Researcher: The target is holo-[acyl-carrier-protein] synthase from Burkholderiales: MMIYPAKPAGIAGIGVDLLRLDRIERVYARYGEKFVHRILGPQEINKFRLRSQRDPQRGIRFLATRFAAKEAFSKAIGLGMHSPMTWSRMQTLNEPGGKPCVQLSEPLASWYAERFGKAHISVTDETDTVAAFVVVEALDLAPKNLTEANL

The starting nanobody, numbered sequentially rather than by an antibody scheme, is: EVQLLESGGGEVQPGGSLRLSCAASGFAISGNAMSWYRQAPGKQREWVSYISVTGSTYYAESVKGRFTISRDNAKNTLYLQMSSLRAEDTAVYYCAKSTLIITPTSVNRGDSVWGQGTLVTVKP

The predicted pose of the binder on its target:
Amino acid sequence: MMIYPAKPAGIAGIGVDLLRLDRIERVYARYGEKFVHRILGPQEINKFRLRSQRDPQRGIRFLATRFAAKEAFSKAIGLGMHSPMTWSRMQTLNEPGGKPCVQLSEPLASWYAERFGKAHISVTDETDTVAAFVVVEALDLAPKNLTEANL
Amino acid sequence: EVQLLESGGGEVQPGGSLRLSCAASGFAISGNAMSWYRQAPGKQREWVSYISVTGSTYYAESVKGRFTISRDNAKNTLYLQMSSLRAEDTAVYYCAKSTLIITPTSVNRGDSVWGQGTLVTVKP
Repeated sequence: MMIYPAKPAGIAGIGVDLLRLDRIERVYARYGEKFVHRILGPQEINKFRLRSQRDPQRGIRFLATRFAAKEAFSKAIGLGMHSPMTWSRMQTLNEPGGKPCVQLSEPLASWYAERFGKAHISVTDETDTVAAFVVVEALDLAPKNLTEANL
Repeated sequence: EVQLLESGGGEVQPGGSLRLSCAASGFAISGNAMSWYRQAPGKQREWVSYISVTGSTYYAESVKGRFTISRDNAKNTLYLQMSSLRAEDTAVYYCAKSTLIITPTSVNRGDSVWGQGTLVTVKP
């Protein structure tokens, strides 16, 4: 019997999403706040409000960037929008200094922590389109930032 | 250093109520999204309820309308008010930080630990 060694930490998934802004505009025009609360997590909703107060179009762009990020993330982890993945359970936030981070809520957080490690996210937008890329790394046996309390 | 102490469990009849408490030390509850989890005998730990840093609340479908999560920042304590209890709510209940923060360089829940939990028994 041949025993294959466990793979070292590396890329475990990649997801890409490209979408048109006008699709988000149409869905928002039809469903309004129901759509916002379905897609955005709590901290993202706060940011959406601030952006929308300055300019409604800036709010729509923010909503589109976060929708694309959630779709790309869902593909990277192999679930799509199937349980435990939902749009609002994955947030793209900024750390101090402006670097993006991913914040997951339960039950997705526990599911993810058992299967994957670090993640990389990039989001860009142009006049009429948004693109998001997500790479998730394989679970590391003992990541330095995961203490015994988290395992 | 970081500790979570759950309390308030006990035996109760179906339809009864209990209020669980989670006293935190070594970190501020106000700065963290927090959750209640439960683990029935022989089952995996499952998420029950979540409160965000900004105070938004969320519930697992199985407890929605029956449980209420809240916190008292001055006492650094998280609460779970349980009502209309059912036999399937029997479990050890735990509190913990509920978010996972993922970056290119780290994955963490902050310095969360699991406490001993508090047992809730709903008699058949």

Modeller: All structures and binding effects here are computed, not measured.

Researcher: The first change is S112W in the binder's CDR3, where serine has no steady target contact. Would predicted binding get stronger?

Modeller: No, it would weaken. The variant has no reliable pose, so it is only a guess that tryptophan is too bulky here.

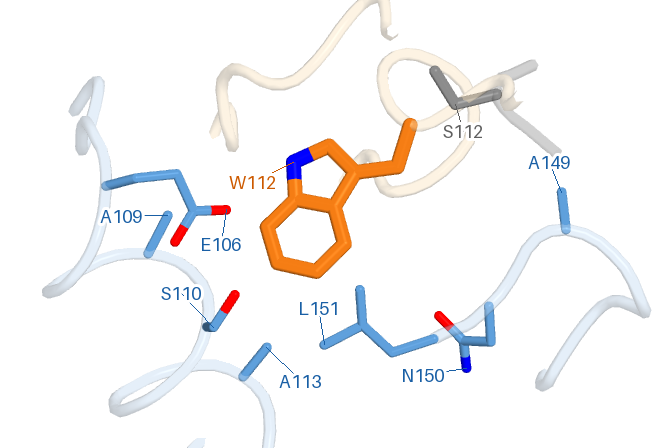
S112W near target Glu106, Ala109 and Leu151, with the old side chain gray, the new one orange and target residues blue. Here and below, any dashes link polar atoms that lie close in one sampled model; the discussion ignores those that don't recur across predictions.

Researcher: Take S52F with I102V. Binder Ser52 in CDR2 has no steady contact, while Ile102 in CDR3 pairs backbones with target Val102 and rests against target Val102, Leu104, Tyr112, Lys118 and Ala119. Is this a stronger predicted binder?

Modeller: No, a weaker one. Its placement is uncertain, and neither change can be blamed alone.

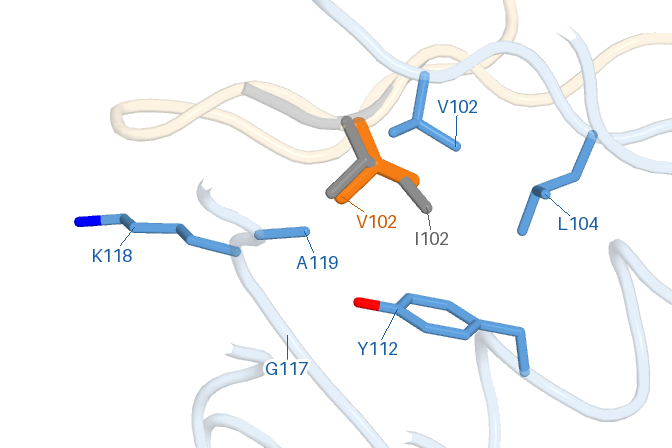
I102V among target Val102, Leu104, Tyr112 and Ala119.

Researcher: In CDR3, Ser106 grazes target Lys118, and Arg109 forms a salt bridge with target Glu106 and a hydrogen bond with target Ser110. Where do predictions put S106N with R109K?

Modeller: Behind the parent, with no dependable pose. Lysine keeps the charge but may not reproduce arginine's bonding geometry, though S106N could also be responsible.

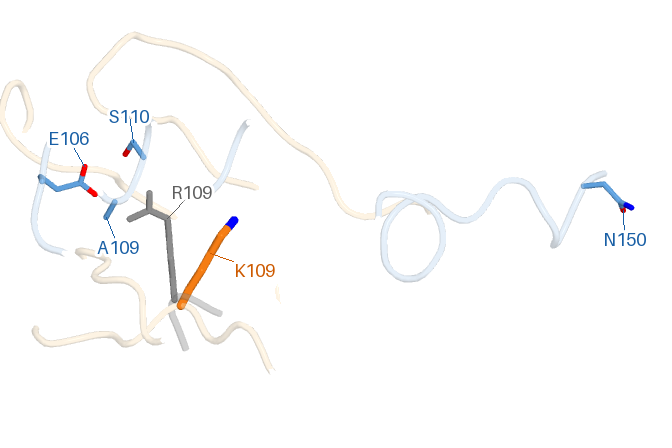
R109K beside target Glu106, Ala109 and Ser110.

Researcher: CDR3's Leu100 pairs backbones with target Leu104 and nestles among target Leu104, Ala109, Tyr112 and Ala113. Would L100M, again with S106N, strengthen modelled binding?

Modeller: No, it would weaken, and no clear pose emerges. Flexible methionine may fit this hydrophobic patch less well, but S106N again confounds the reading.

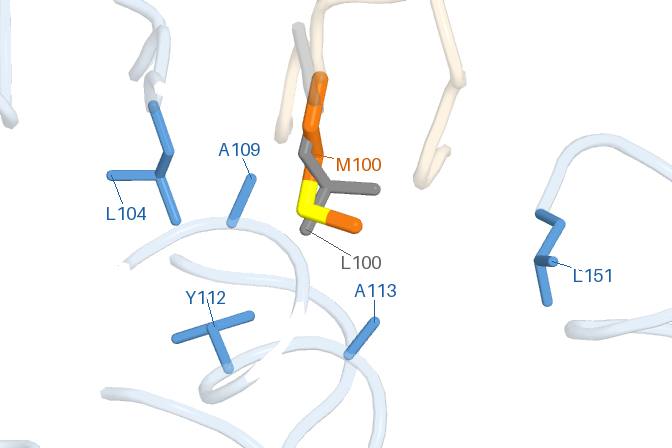
L100M against target Leu104, Ala109, Tyr112 and Ala113.

Researcher: In CDR3, Thr103 bonds backbone to backbone with target Ala119, and Asn108 has no steady partner. Is the T103I, N108Y variant predicted to bind more strongly?

Modeller: No, more weakly. Without a trustworthy pose, contacts cannot explain why. The starting design remains the parent.

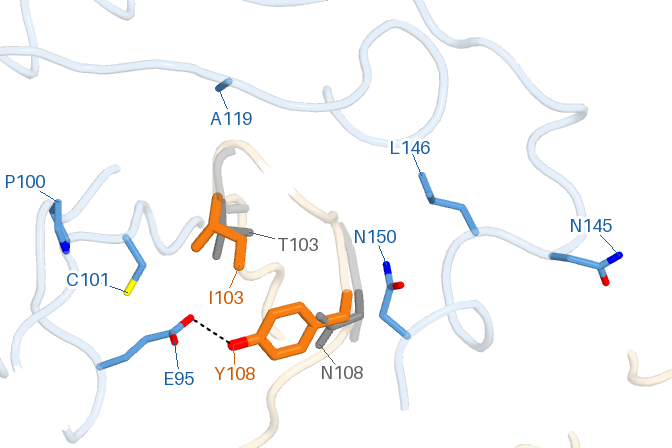
T103I and N108Y with target Cys101, Ala119 and Leu146.

Researcher: Y58K changes a CDR2 residue with no steady contact, and R109W removes the arginine bonded to target Glu106 and Ser110. Where does the pair stand in predicted binding?

Modeller: Ahead, so both carry forward. The pose shifts, binder Trp109 lies against target Ala109, and binder Lys58 finds no steady partner. Nonpolar packing may outweigh an exposed salt bridge, though the changes are not separated.

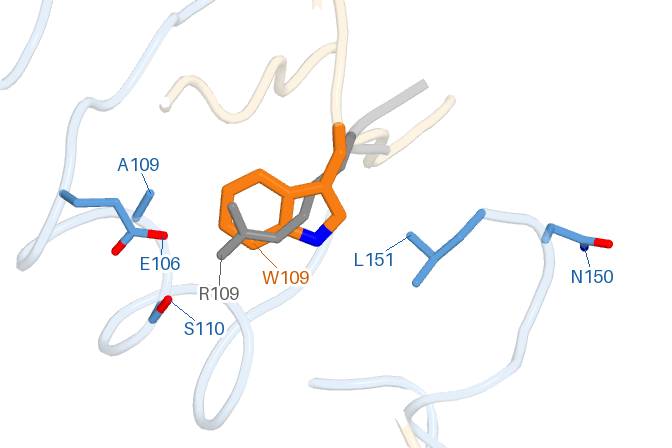
R109W near target Glu106, Ala109 and Ser110.

Researcher: I102V returns, trimming the isoleucine beside target Leu104 and Tyr112, now with D111G at a CDR3 position lacking steady contact. Would computed binding get stronger?

Modeller: Yes, and this becomes the parent. In a shifted pose, binder Val102 keeps its backbone bond and touches target Tyr112, Lys118 and Ala119, while binder Thr99 gains a hydrogen bond to target Leu104's backbone. The glycine has no steady contact but may let the loop settle. I102V loses alongside S52F on the starting design, so context seems to matter.

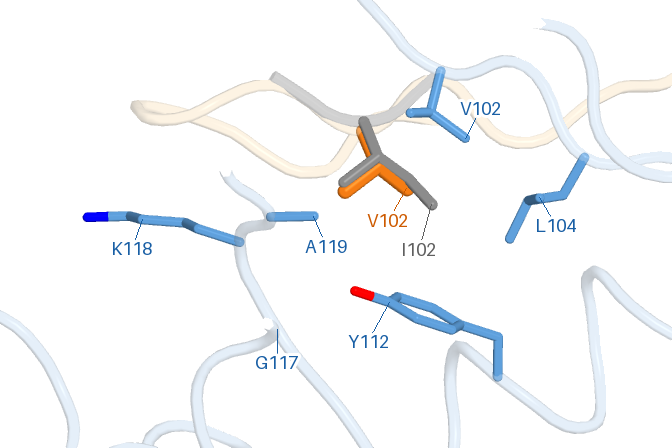
I102V with target Val102, Tyr112, Lys118 and Ala119.

Researcher: Tyr59 in CDR2 brushes target Glu148, and Ile101 in CDR3 leans on target Gln103. Is the Y59F, I101P variant a stronger predicted binder?

Modeller: No, a far weaker one, with no reliable pose. Proline lacks an amide hydrogen and restricts the backbone, so it plausibly distorts the segment that pairs with the target's strand. Y59F may contribute too.

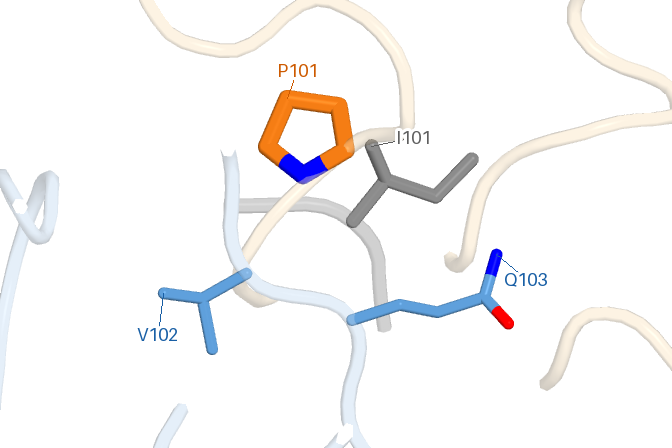
I101P beside target Val102 and Gln103.

Researcher: Binder Leu100 touches target Leu104, Ala109 and Ala113, and CDR3's Pro104 sits on target His120. Where do predictions place L100V with P104H?

Modeller: Behind the parent. The valine keeps the backbone bond but packs only against target Ala109. The histidine meets target Lys99 and His120 and pairs backbones with target Ala119, while binder Ile101, Val107 and Trp109 lose contacts. Valine may be too short to fill the patch.

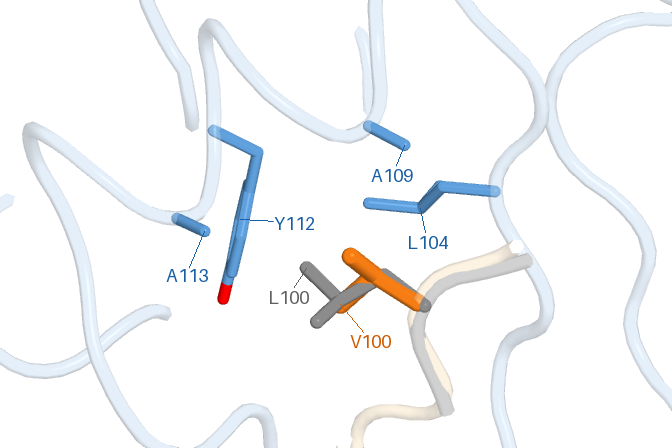
L100V facing target Leu104, Ala109 and Ala113.

Researcher: Would T99V alone, replacing the CDR3 threonine bonded to target Leu104's backbone, strengthen predicted binding?

Modeller: Yes, and it is kept. The valine rests on target Gln103, which binder Ile101 stops packing against. Since a methyl replaces a hydroxyl at similar size, nonpolar contact appears more valuable here than that hydrogen bond.

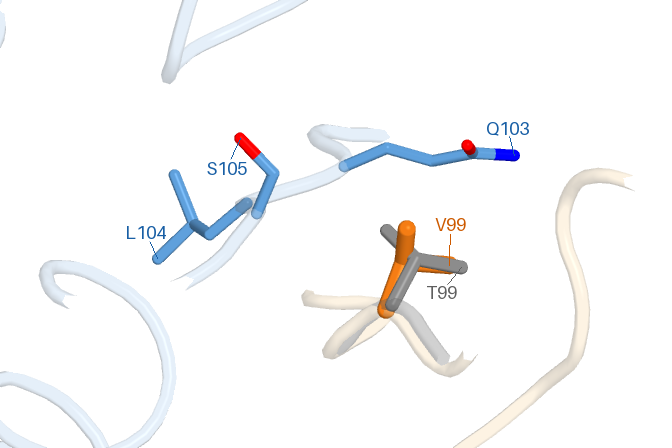
T99V alongside target Gln103, Leu104 and Ser105.

Researcher: CDR2's Val53 lies against target Glu106, and binder Ser112 now skims target Gln43 and Gln103. Is the V53S, S112E variant expected to bind more strongly?

Modeller: No, about as well, so the parent stays. The new serine only grazes target Glu106, and the glutamate just reaches target Pro42, Gln43 and Gln91, perhaps too lightly to matter.

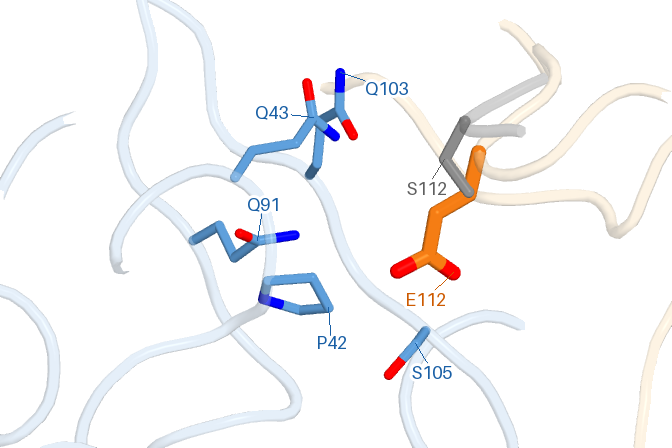
S112E near target Pro42, Gln43 and Gln91.

Researcher: Now V53S comes with N108V, where the binder's asparagine still has no steady contact. Where does this stand in modelled binding?

Modeller: Level with the parent, and neither is kept. The serine sits against target Glu106 as its predecessor does, and binder Val108 finds no steady partner, consistent with little effect.

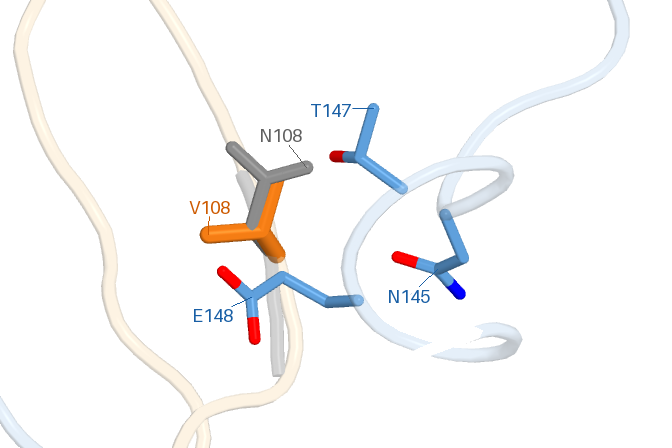
N108V with target Asn145, Thr147 and Glu148.

Researcher: Binder Val99 touches target Gln103, and binder Pro104 touches target His120. Would V99R with P104S make predicted binding stronger?

Modeller: No, weaker. The pose shifts, yet both contacts survive. The arginine adds a hydrogen bond to target Gln103, and the serine a backbone bond to target Ala119. These contacts don't explain the drop, though losing proline's rigidity might.

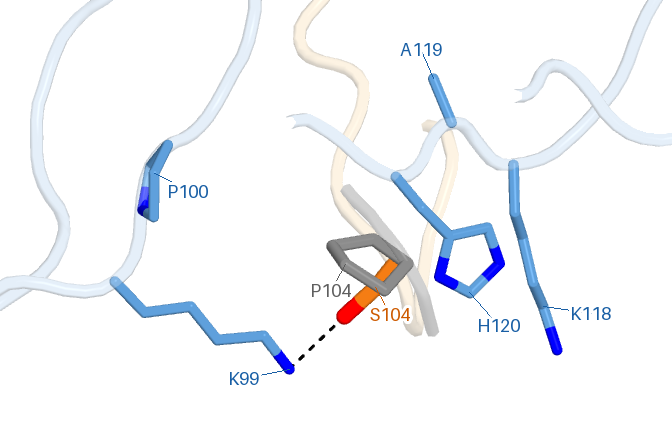
P104S beside target Ala119 and His120.

Researcher: V99S and V102D replace the binder valines resting on target Gln103 and on target Tyr112, Lys118 and Ala119, respectively. Is this a stronger computed binder?

Modeller: No, a much weaker one, with no credible pose. Burying aspartate's charge in a site that accepts isoleucine or valine is probably costly, and serine may give up packing as well.

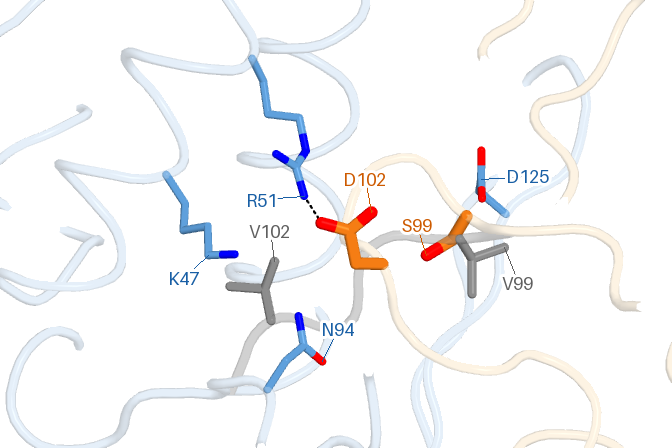
V102D and V99S, with the parent overlaid on the variant's pose, near target Lys47, Arg51, Asn94 and Asp125.

Researcher: V102N alters that same site by target Tyr112, and V107K replaces a CDR3 valine lying on target Gly117 and Lys118. Where do predictions put this step?

Modeller: Far behind the parent, again without a dependable pose. Even a neutral polar group may suit binder position 102 poorly, and the lysine may be repelled by target Lys118.

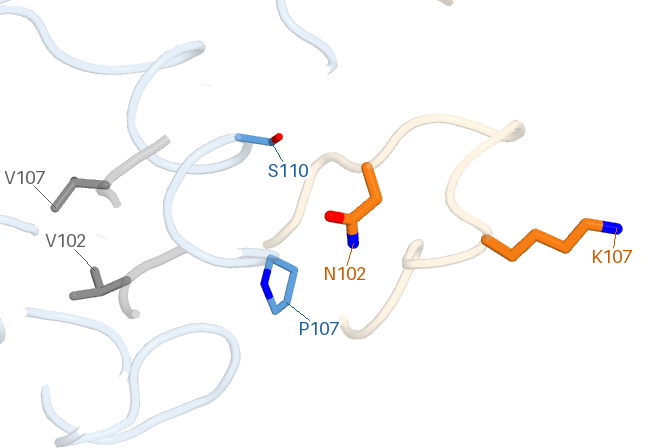
V102N and V107K, with the parent overlaid on the variant's pose, near target Pro107 and Ser110.

Researcher: Ala33 in CDR1 touches target Glu106, while binder Ser52 has no steady contact. Would A33K with S52I strengthen modelled binding?

Modeller: Yes, and both carry forward. Binder Lys33 forms a salt bridge with target Glu148, and binder Val99 and Val107 gain contact with target Ser105 and Leu146, respectively. The isoleucine has no steady partner, so the charge pair is the likelier cause, though it isn't isolated.

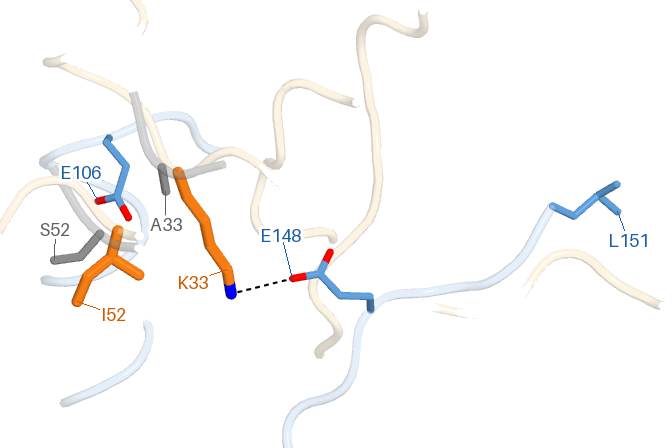
A33K and S52I with target Glu106, Glu148 and Leu151.

Researcher: Binder Asn108 now brushes target Thr147, and binder Ser112 still skims target Gln43 and Gln103. Is the N108V, S112E variant a stronger predicted binder?

Modeller: Yes, and both are kept. The valine meets target Ala149, and the glutamate lies against target Pro42 and Gln43 and hydrogen-bonds to target Gln91, although binder Leu100 loses contact with target Tyr112. Each change comes out level when paired with V53S, so the gain may depend on combining them, retaining binder Val53 or using the newer parent.

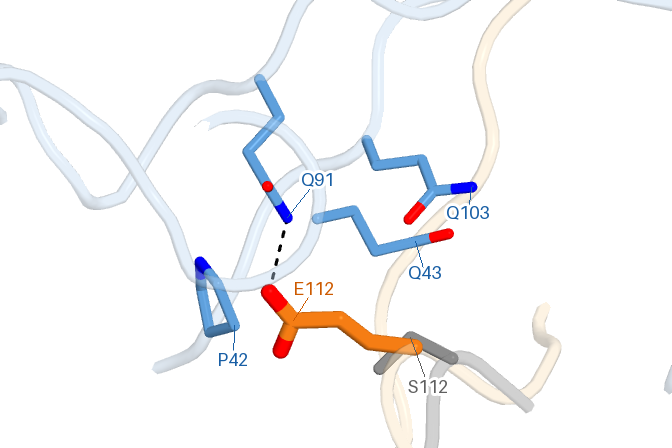
S112E among target Pro42, Gln43, Gln91 and Gln103.

Researcher: Which design is best overall, and what does this target want?

Modeller: That step gives the best, predicted to bind far better than the start: EVQLLESGGGEVQPGGSLRLSCAASGFAISGNKMSWYRQAPGKQREWVSYIIVTGSTKYAESVKGRFTISRDNAKNTLYLQMSSLRAEDTAVYYCAKSVLIVTPTSVVWGGEVWGQGTLVTVKP

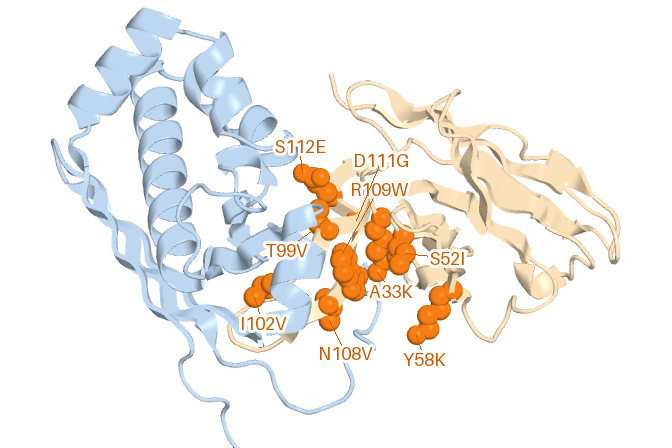
The whole final complex, with the target pale blue, the binder pale orange and side chains that differ from the start as orange spheres.

Modeller: It carries A33K, S52I, Y58K, T99V, I102V, N108V, R109W, D111G and S112E. The predictions favor a CDR3 whose positions 100, 102 and 103 pair backbones with target Leu104, Val102 and Ala119. Around those bonds they favor nonpolar binder side chains: valine at 99, leucine at 100, valine or isoleucine at 102, proline at 104 and valine at 107.

They also favor holding the target's C-terminal tail. Binder Lys33 pairs with target Glu148, binder Val108 and Trp109 lie along target Leu146 to Ala149, and framework Arg45 and Trp114 meet target Leu151. Binder Glu112 adds a polar link to target Gln91.

The predictions disfavor tryptophan at binder position 112. On the evidence of paired changes, they also disfavor replacing binder Leu100 or Pro104 and, most sharply, putting proline at 101 or a polar or charged side chain at 102.